# Side-chain replacements in a nanobody against a PqqD family chaperone

The target is the lasso peptide biosynthesis PqqD family chaperone from *Nocardiopsis alba*.

Target sequence: MEFIDDTSIISTETEDGIVLLDQRKGVYWHLNGTAAEILRSLREDGDRDVAVAEIRDRYGIDESRARNDVEDLIRSLESVGVLRR

Starting nanobody, numbered sequentially along the chain: QVQLVESGGGLVQAGGSLRLSCAASGSISNINVMGWYRQAPGKERELVAAIITSSGKTYYADSVKGRFTISRDNAKNTVYLQMNSLKPEDTAVYYCAATDEKTLEVYWGQGTQVTVSS

Predicted complex (target, then binder):
């Protein structure tokens, strides 16, 4: 899995989480809570297993739930062109 | 699975006001941003205003700051665009949009025409 370098989507930290902006389409998303933490982990380390471990530890949820949340967000990020493979 | 229904468009003279409404229904539990976009003939669709539904924080295009106000009715999953001091340059089809924080899906309304005559 890799972040796409020339994506039209930028991210910005805010007090309430992470805002994603598609600069070409002008579309905004707002990620908070677990979604924001997953994105931060993936950007820092680029590793889904690291993200799963961090989310599990931070929120005290079991590994299968943490893995589902991480995999779901990865699929969504791929679909909008932030991540590939 | 998310439906957006716009209303409130029409014909108005320059200097006048209109209020647009957008009601969201369906699977809306993860909709965390709603906003208004506009597209004039021959131009690309552009952001007008957006609101983060959880915090109420708002964003505006520079061309509408001070004239347009986005707001949300917490109980009705409805956003509004109050448009004051309208100019002919504001003439466009106005679209409501909503984004899902989980799936990152983007939902669009069908659009409502706003025409500002001089």
């Amino acid at each position: 899995m890799e972040f796409i370098d020339d994506t039209s989507i930028i991210s910005t930290e805010t007090e309430d989480g992470i805002v994603l902006l598609d600069q070409r389409k002008g579309v905004y998303w707002h990620l908070n809570g677990t979604a924001a933490e997953i994105l931060r982990s993936l950007r820092e380390d680029g590793d889904r297993d690291v993200a799963v471990a961090e989310i599990r530890d931070r929120y005290g949820i079991d590994e299968s739930r943490a893995r589902n949340d991480v995999e779901d967000l990865i699929r969504s990020l791929e679909s909008v062109g932030v991540l590939r493979r | 699975q998310v439906q957006l229904v716009e209303s409130g468009g029409g014909l108005v003279q320059a200097g006048g006001s209109l209020r647009l409404s957008c009601a969201a229904s369906g699977s809306i539990s993860n909709i965390n941003v709603m906003g208004w976009y506009r597209q004039a003939p021959g131009k690309e669709r552009e952001l007008v205003a957006a609101i983060i539904t959880s915090s109420g924080k708002t964003y505006y295009a520079d061309s509408v700051k001070g004239r347009f106000t986005i707001s949300r009715d917490n109980a009705k999953n409805t956003v509004y665009l109050q448009m004051n001091s309208l100019k002919p340059e504001d003439t466009a089809v106005y679209y409501c949009a909503a984004t899902d924080e989980k799936t990152l899906e983007v939902y669009w309304g069908q659009g409502t025409q706003v025409t500002v005559s001089s």

All structures here are computer models, and every statement about binding is a prediction drawn from them, not a measurement.

## CDR3 and CDR1 at the target's strand

The first design carries D100E in CDR3 and is predicted to bind far worse than the starting nanobody. The binder's Asp100 only grazes the target's Trp29, yet with glutamate the model cannot place the nanobody reliably. The charge is the same, and so faint a contact does not explain the loss. The starting nanobody remains the template, the best design so far and the basis for each new replacement.

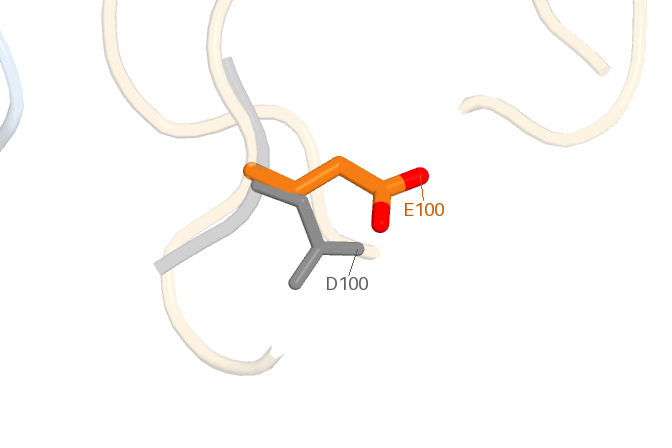
D100E, with the old side chain in gray and the new one in orange; target residues, blue in these close-ups, are too distant to appear here. These views use one predicted model apiece and draw its polar contacts as dashes; the text follows the consensus of the predictions, so the two can differ.

V33I, in CDR1, is predicted to weaken binding sharply. In the template, Val33 rests against Tyr28, Trp29 and His30, consecutive residues of a target strand. Isoleucine keeps valine's branched shape and adds one carbon, but leaves the binding arrangement uncertain. The space against the strand may already be full.

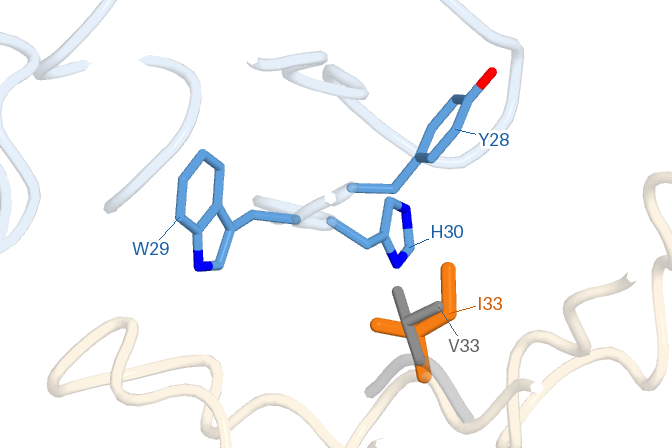
V33I beside the target's Tyr28, Trp29 and His30.

With N32V, also in CDR1, the nanobody is predicted to bind much more weakly. The binder's Asn32 lies against the target's His30 and hydrogen-bonds to both its backbone and its side chain. Valine has no polar group to offer, which plausibly explains why no dependable model of the complex emerges.

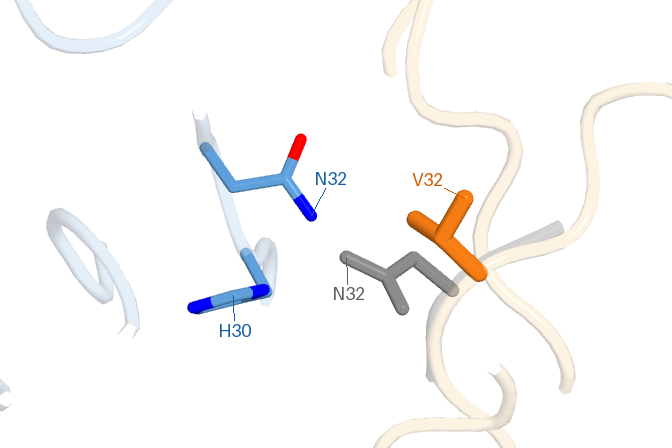
The binder's N32V replacement near the target's His30 and Asn32.

## CDR2 beside a target loop

The S55I design is predicted to bind better. Ser55 in CDR2 scarcely reaches Asp16 in a target loop, whereas isoleucine settles against it. A hydrophobic side chain cannot pair with aspartate's charge, but it can touch the residue's carbon atoms, and that added contact is a likely source of the gain. This design becomes the template.

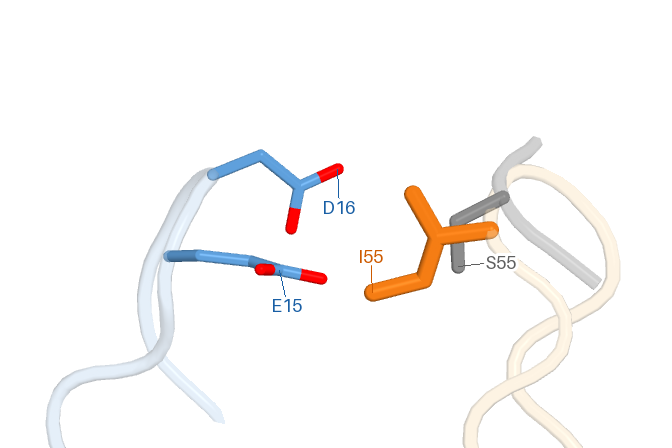
S55I next to the target's Glu15 and Asp16.

## CDR1 and CDR3 along the strand and helix

V33L is predicted to bind far worse than the new template. Valine's fit against the target's Tyr28, Trp29 and His30 gives way to a complex that cannot be modeled with confidence. Leucine and isoleucine branch differently but share an extra carbon, which suggests that size is the limit here.

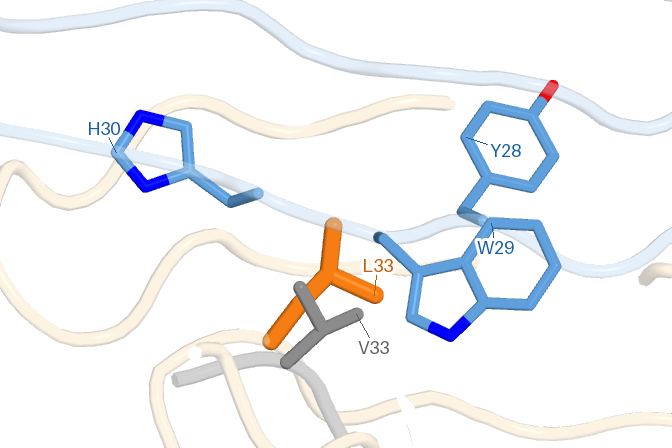
V33L with the target's Tyr28, Trp29 and His30.

For N32L, the prediction is much weaker binding, again without a trustworthy placement. Leucine resembles asparagine in outline, but its side chain cannot hydrogen-bond to the target's His30. Taken with the valine result, this points to a need for polar chemistry at binder position 32.

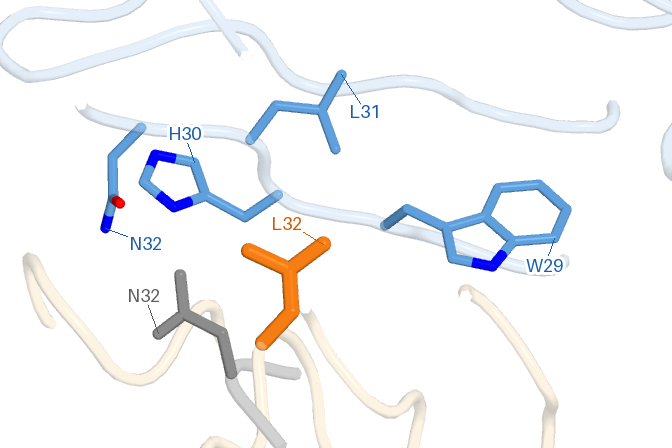
The binder's N32L replacement, overlaid on the earlier design's pose, near the target's Trp29, His30, Leu31 and Asn32.

L104I, in CDR3, is predicted to weaken binding greatly. Leu104 bridges two parts of the target: its backbone hydrogen-bonds to Trp29, while it nestles among that residue and Ser76, Leu77 and Val80 of a helix. With isoleucine, the docking becomes uncertain. The two are isomers, so the likely problem is shape, since isoleucine branches closer to the backbone.

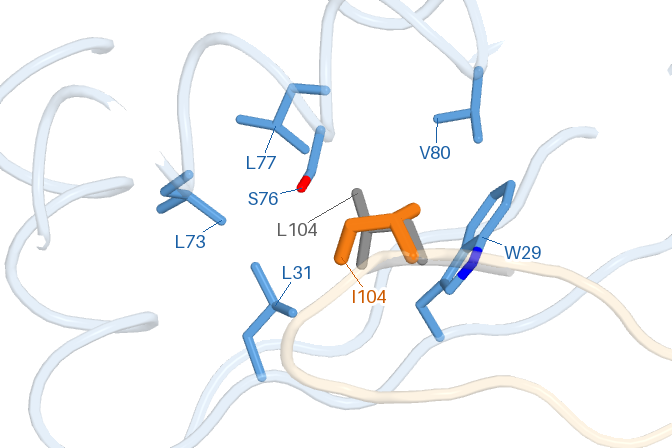
L104I among the target's Trp29, Leu31, Leu73, Ser76, Leu77 and Val80.

The design with T99Y in CDR3 is predicted to bind far more weakly. Thr99 hydrogen-bonds to the backbone of the target's Tyr28 and leans on Trp29. Tyrosine also has a hydroxyl, but at the far end of a bulky ring that probably cannot fit so near the strand. The model finds no convincing arrangement for it.

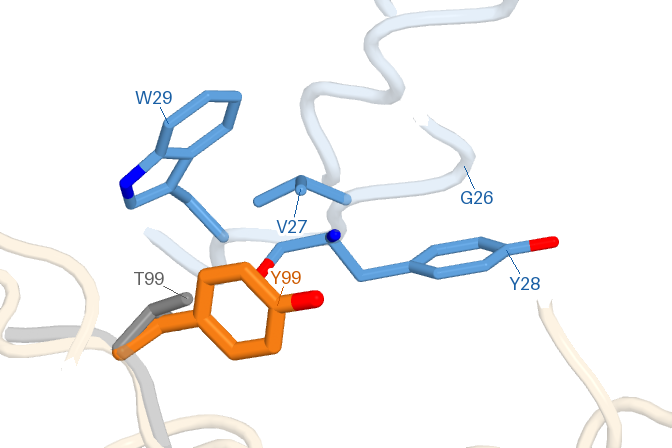
T99Y, overlaid on the earlier design's pose, with the target's Gly26, Val27, Tyr28 and Trp29.

## The CDR2 loop

S54G is predicted to strengthen binding. Neither serine nor glycine makes a lasting target contact here, and the binder's Asn32 even loses its hydrogen bond to the side chain of the target's His30, while keeping the one to the backbone. The contacts do not account for the gain, though glycine may let the loop bend more comfortably. The template now carries S54G and S55I.

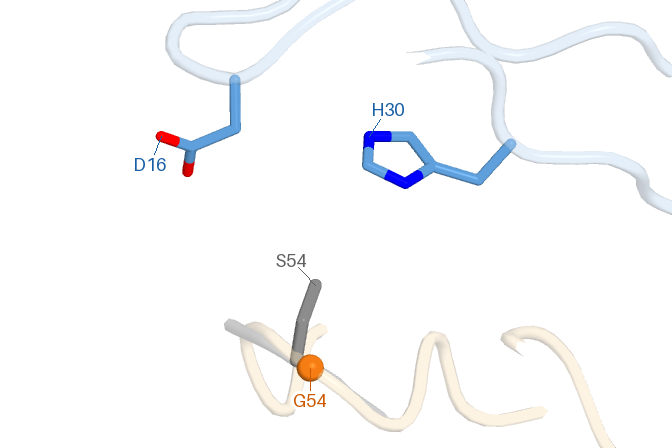
S54G in the vicinity of the target's Asp16 and His30.

## CDR3 across the target's surface

V106L is predicted to bind much worse. Val106 touches the target's Val27 and Trp29, but leucine keeps only Val27. Elsewhere, Ile55 loses its contact with the target's Asp16, and Glu101 shifts its hydrogen bond from the backbone of the target's Asn32 to the side chain. The binder's Asn32 regains its bond to the His30 side chain, but that does not compensate. The longer residue seems to nudge the whole nanobody out of position.

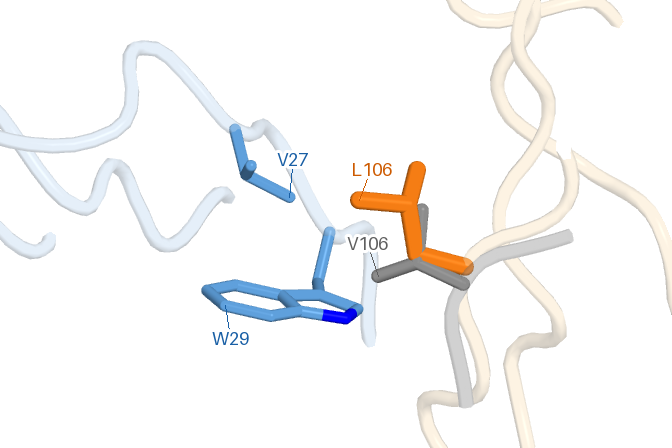
V106L beside the target's Val27 and Trp29.

A large weakening of binding is predicted for T99L. Leucine lacks the hydroxyl that lets threonine bond to the backbone of the target's Tyr28, and it needs more room beside Trp29. Either difference could explain why this complex has no reliable model.

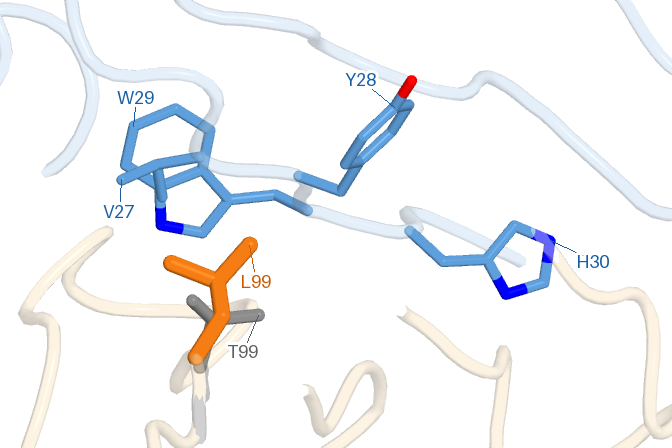
T99L, overlaid on the earlier design's pose, with the target's Val27, Tyr28, Trp29 and His30.

E105K is predicted to leave binding about the same. Both glutamate and lysine merely brush the target's Trp29, although the binder's Asn32 stops resting on His30 in this design. Tolerance of a reversed charge suggests that position 105 contributes little. The template keeps Glu105.

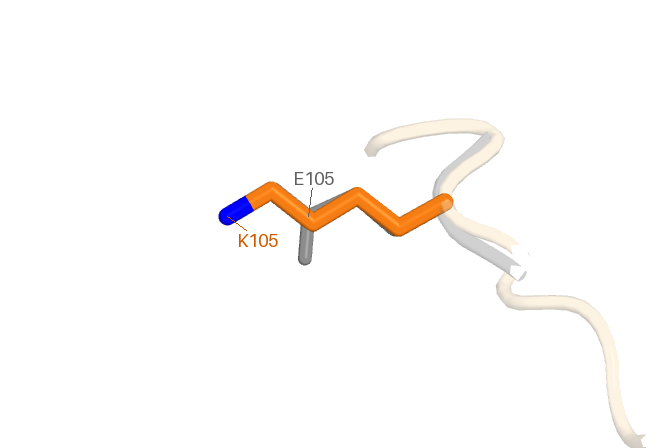
E105K, with no target residue near enough to be drawn.

With E101Q, the nanobody is predicted to bind more tightly. Glu101 hydrogen-bonds to the backbone of Asn32 in a target loop, and glutamine keeps that bond while adding one to the same residue's side chain. A neutral amide can both donate and accept hydrogen bonds, which probably suits this partner better than a carboxylate does. E101Q joins the template.

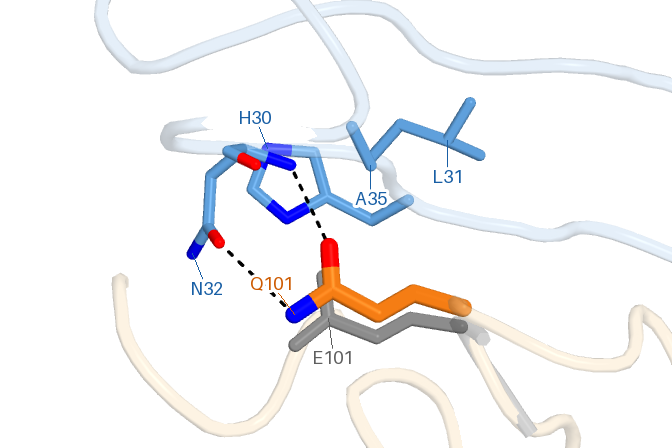
E101Q near the target's His30, Leu31, Asn32 and Ala35.

The T99I design is predicted to bind far worse. Isoleucine branches as threonine does and still touches the target's Trp29, but the hydrogen bond to the Tyr28 backbone disappears. The binder's Val33 also loses contact with Tyr28 and His30, and Val106 with Trp29, while framework Leu47 gains a contact with the target's Gly26. Tyrosine, leucine and isoleucine are all larger than threonine and lack a hydroxyl near the backbone, so size and hydrogen bonding may both matter.

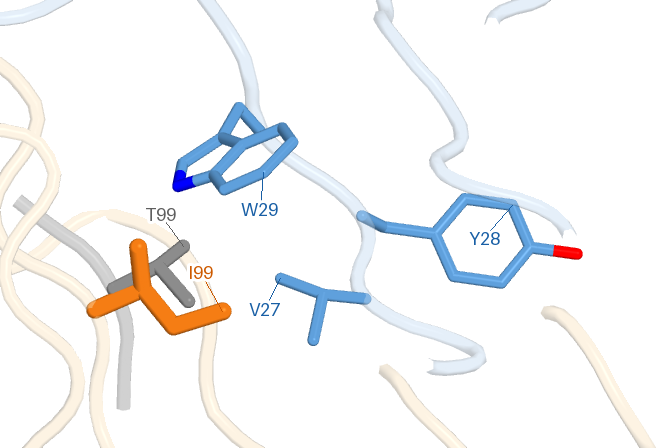
T99I against the target's Val27, Tyr28 and Trp29.

K102R is predicted to make no appreciable difference to binding. Arginine preserves the backbone hydrogen bond that Lys102 makes to the target's Ser76 and adds a salt bridge with Asp72 in the helix. Exposed charge pairs compete with water, which may be why this one brings no clear benefit. Lys102 stays in the template.

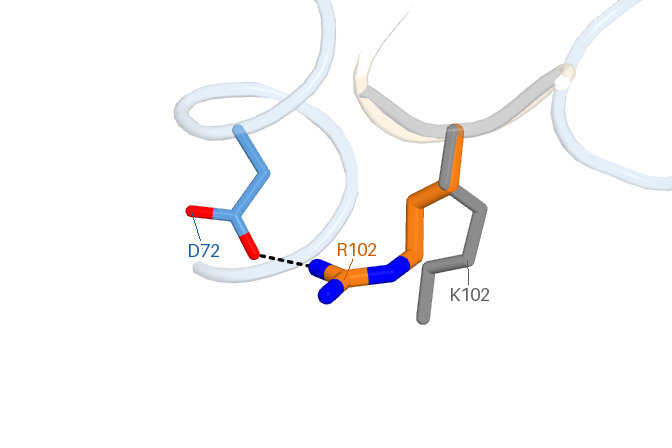
K102R and the target's Asp72.

## CDR2 beside the target's Tyr28

Y59L, in CDR2, is predicted to bind about as well as the template. Leucine lies against the target's Tyr28 as tyrosine does, and the binder's Thr99 picks up a contact with that residue too. An aromatic ring appears dispensable here, but the replacement is not carried forward.

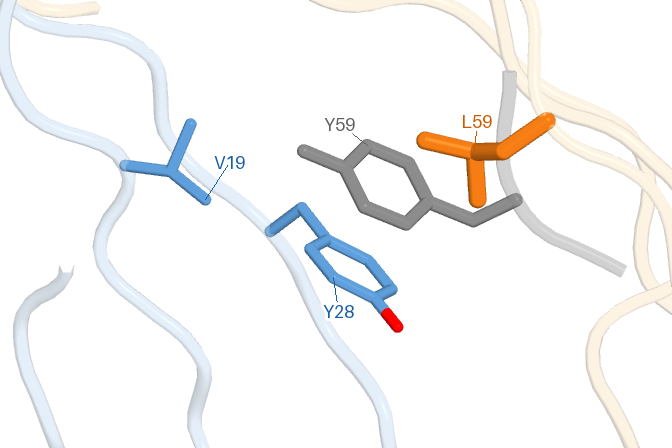
Y59L near the target's Val19 and Tyr28.

Predicted binding is essentially unchanged by Y59F. Phenylalanine drops the hydroxyl and retains the contact with the target's Tyr28. Like the leucine result, this suggests that a sizable nonpolar surface is enough. The template retains Tyr59.

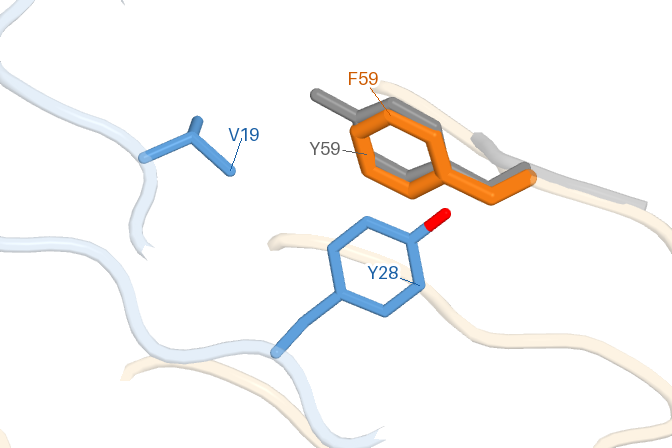
Y59F near the target's Val19 and Tyr28.

## The whole interface

The best design combines S54G, S55I and E101Q. It is predicted to bind far better than the starting nanobody, and its interface is modeled with confidence.

Its sequence: QVQLVESGGGLVQAGGSLRLSCAASGSISNINVMGWYRQAPGKERELVAAIITGIGKTYYADSVKGRFTISRDNAKNTVYLQMNSLKPEDTAVYYCAATDQKTLEVYWGQGTQVTVSS

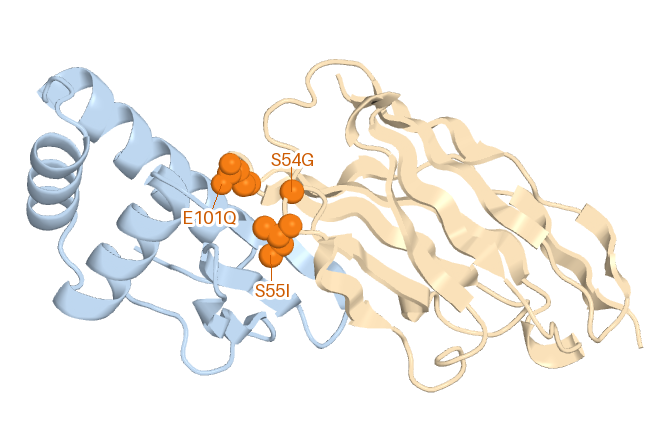
The complete final complex, with the target in pale blue, the nanobody in pale orange and the side chains that differ from the start as orange spheres.

The predictions favor preserving a close fit to the target's strand from Gly26 to His30 and the neighboring helix. The binder's Asn32 and Thr99 supply compact polar side chains that bond to the strand's backbone, as does the larger Tyr37, which was not varied. Small hydrophobic valines suit positions 33 and 106, and Leu104 has the shape to fit between the target's Trp29 and helix. The backbone of binder residues 102 and 103 holds the target's Ser76.

The predicted gains lie around this core: isoleucine at 55 against the target's Asp16, glycine at 54, and a neutral amide at 101 facing the target's Asn32. Positions 59, 102 and 105 tolerate the replacements tried without clear benefit. The models argue against extra bulk at 33, 99 and 106, nonpolar side chains at 32 and 99, isoleucine at 104, and lengthening Asp100, even though it makes almost no target contact.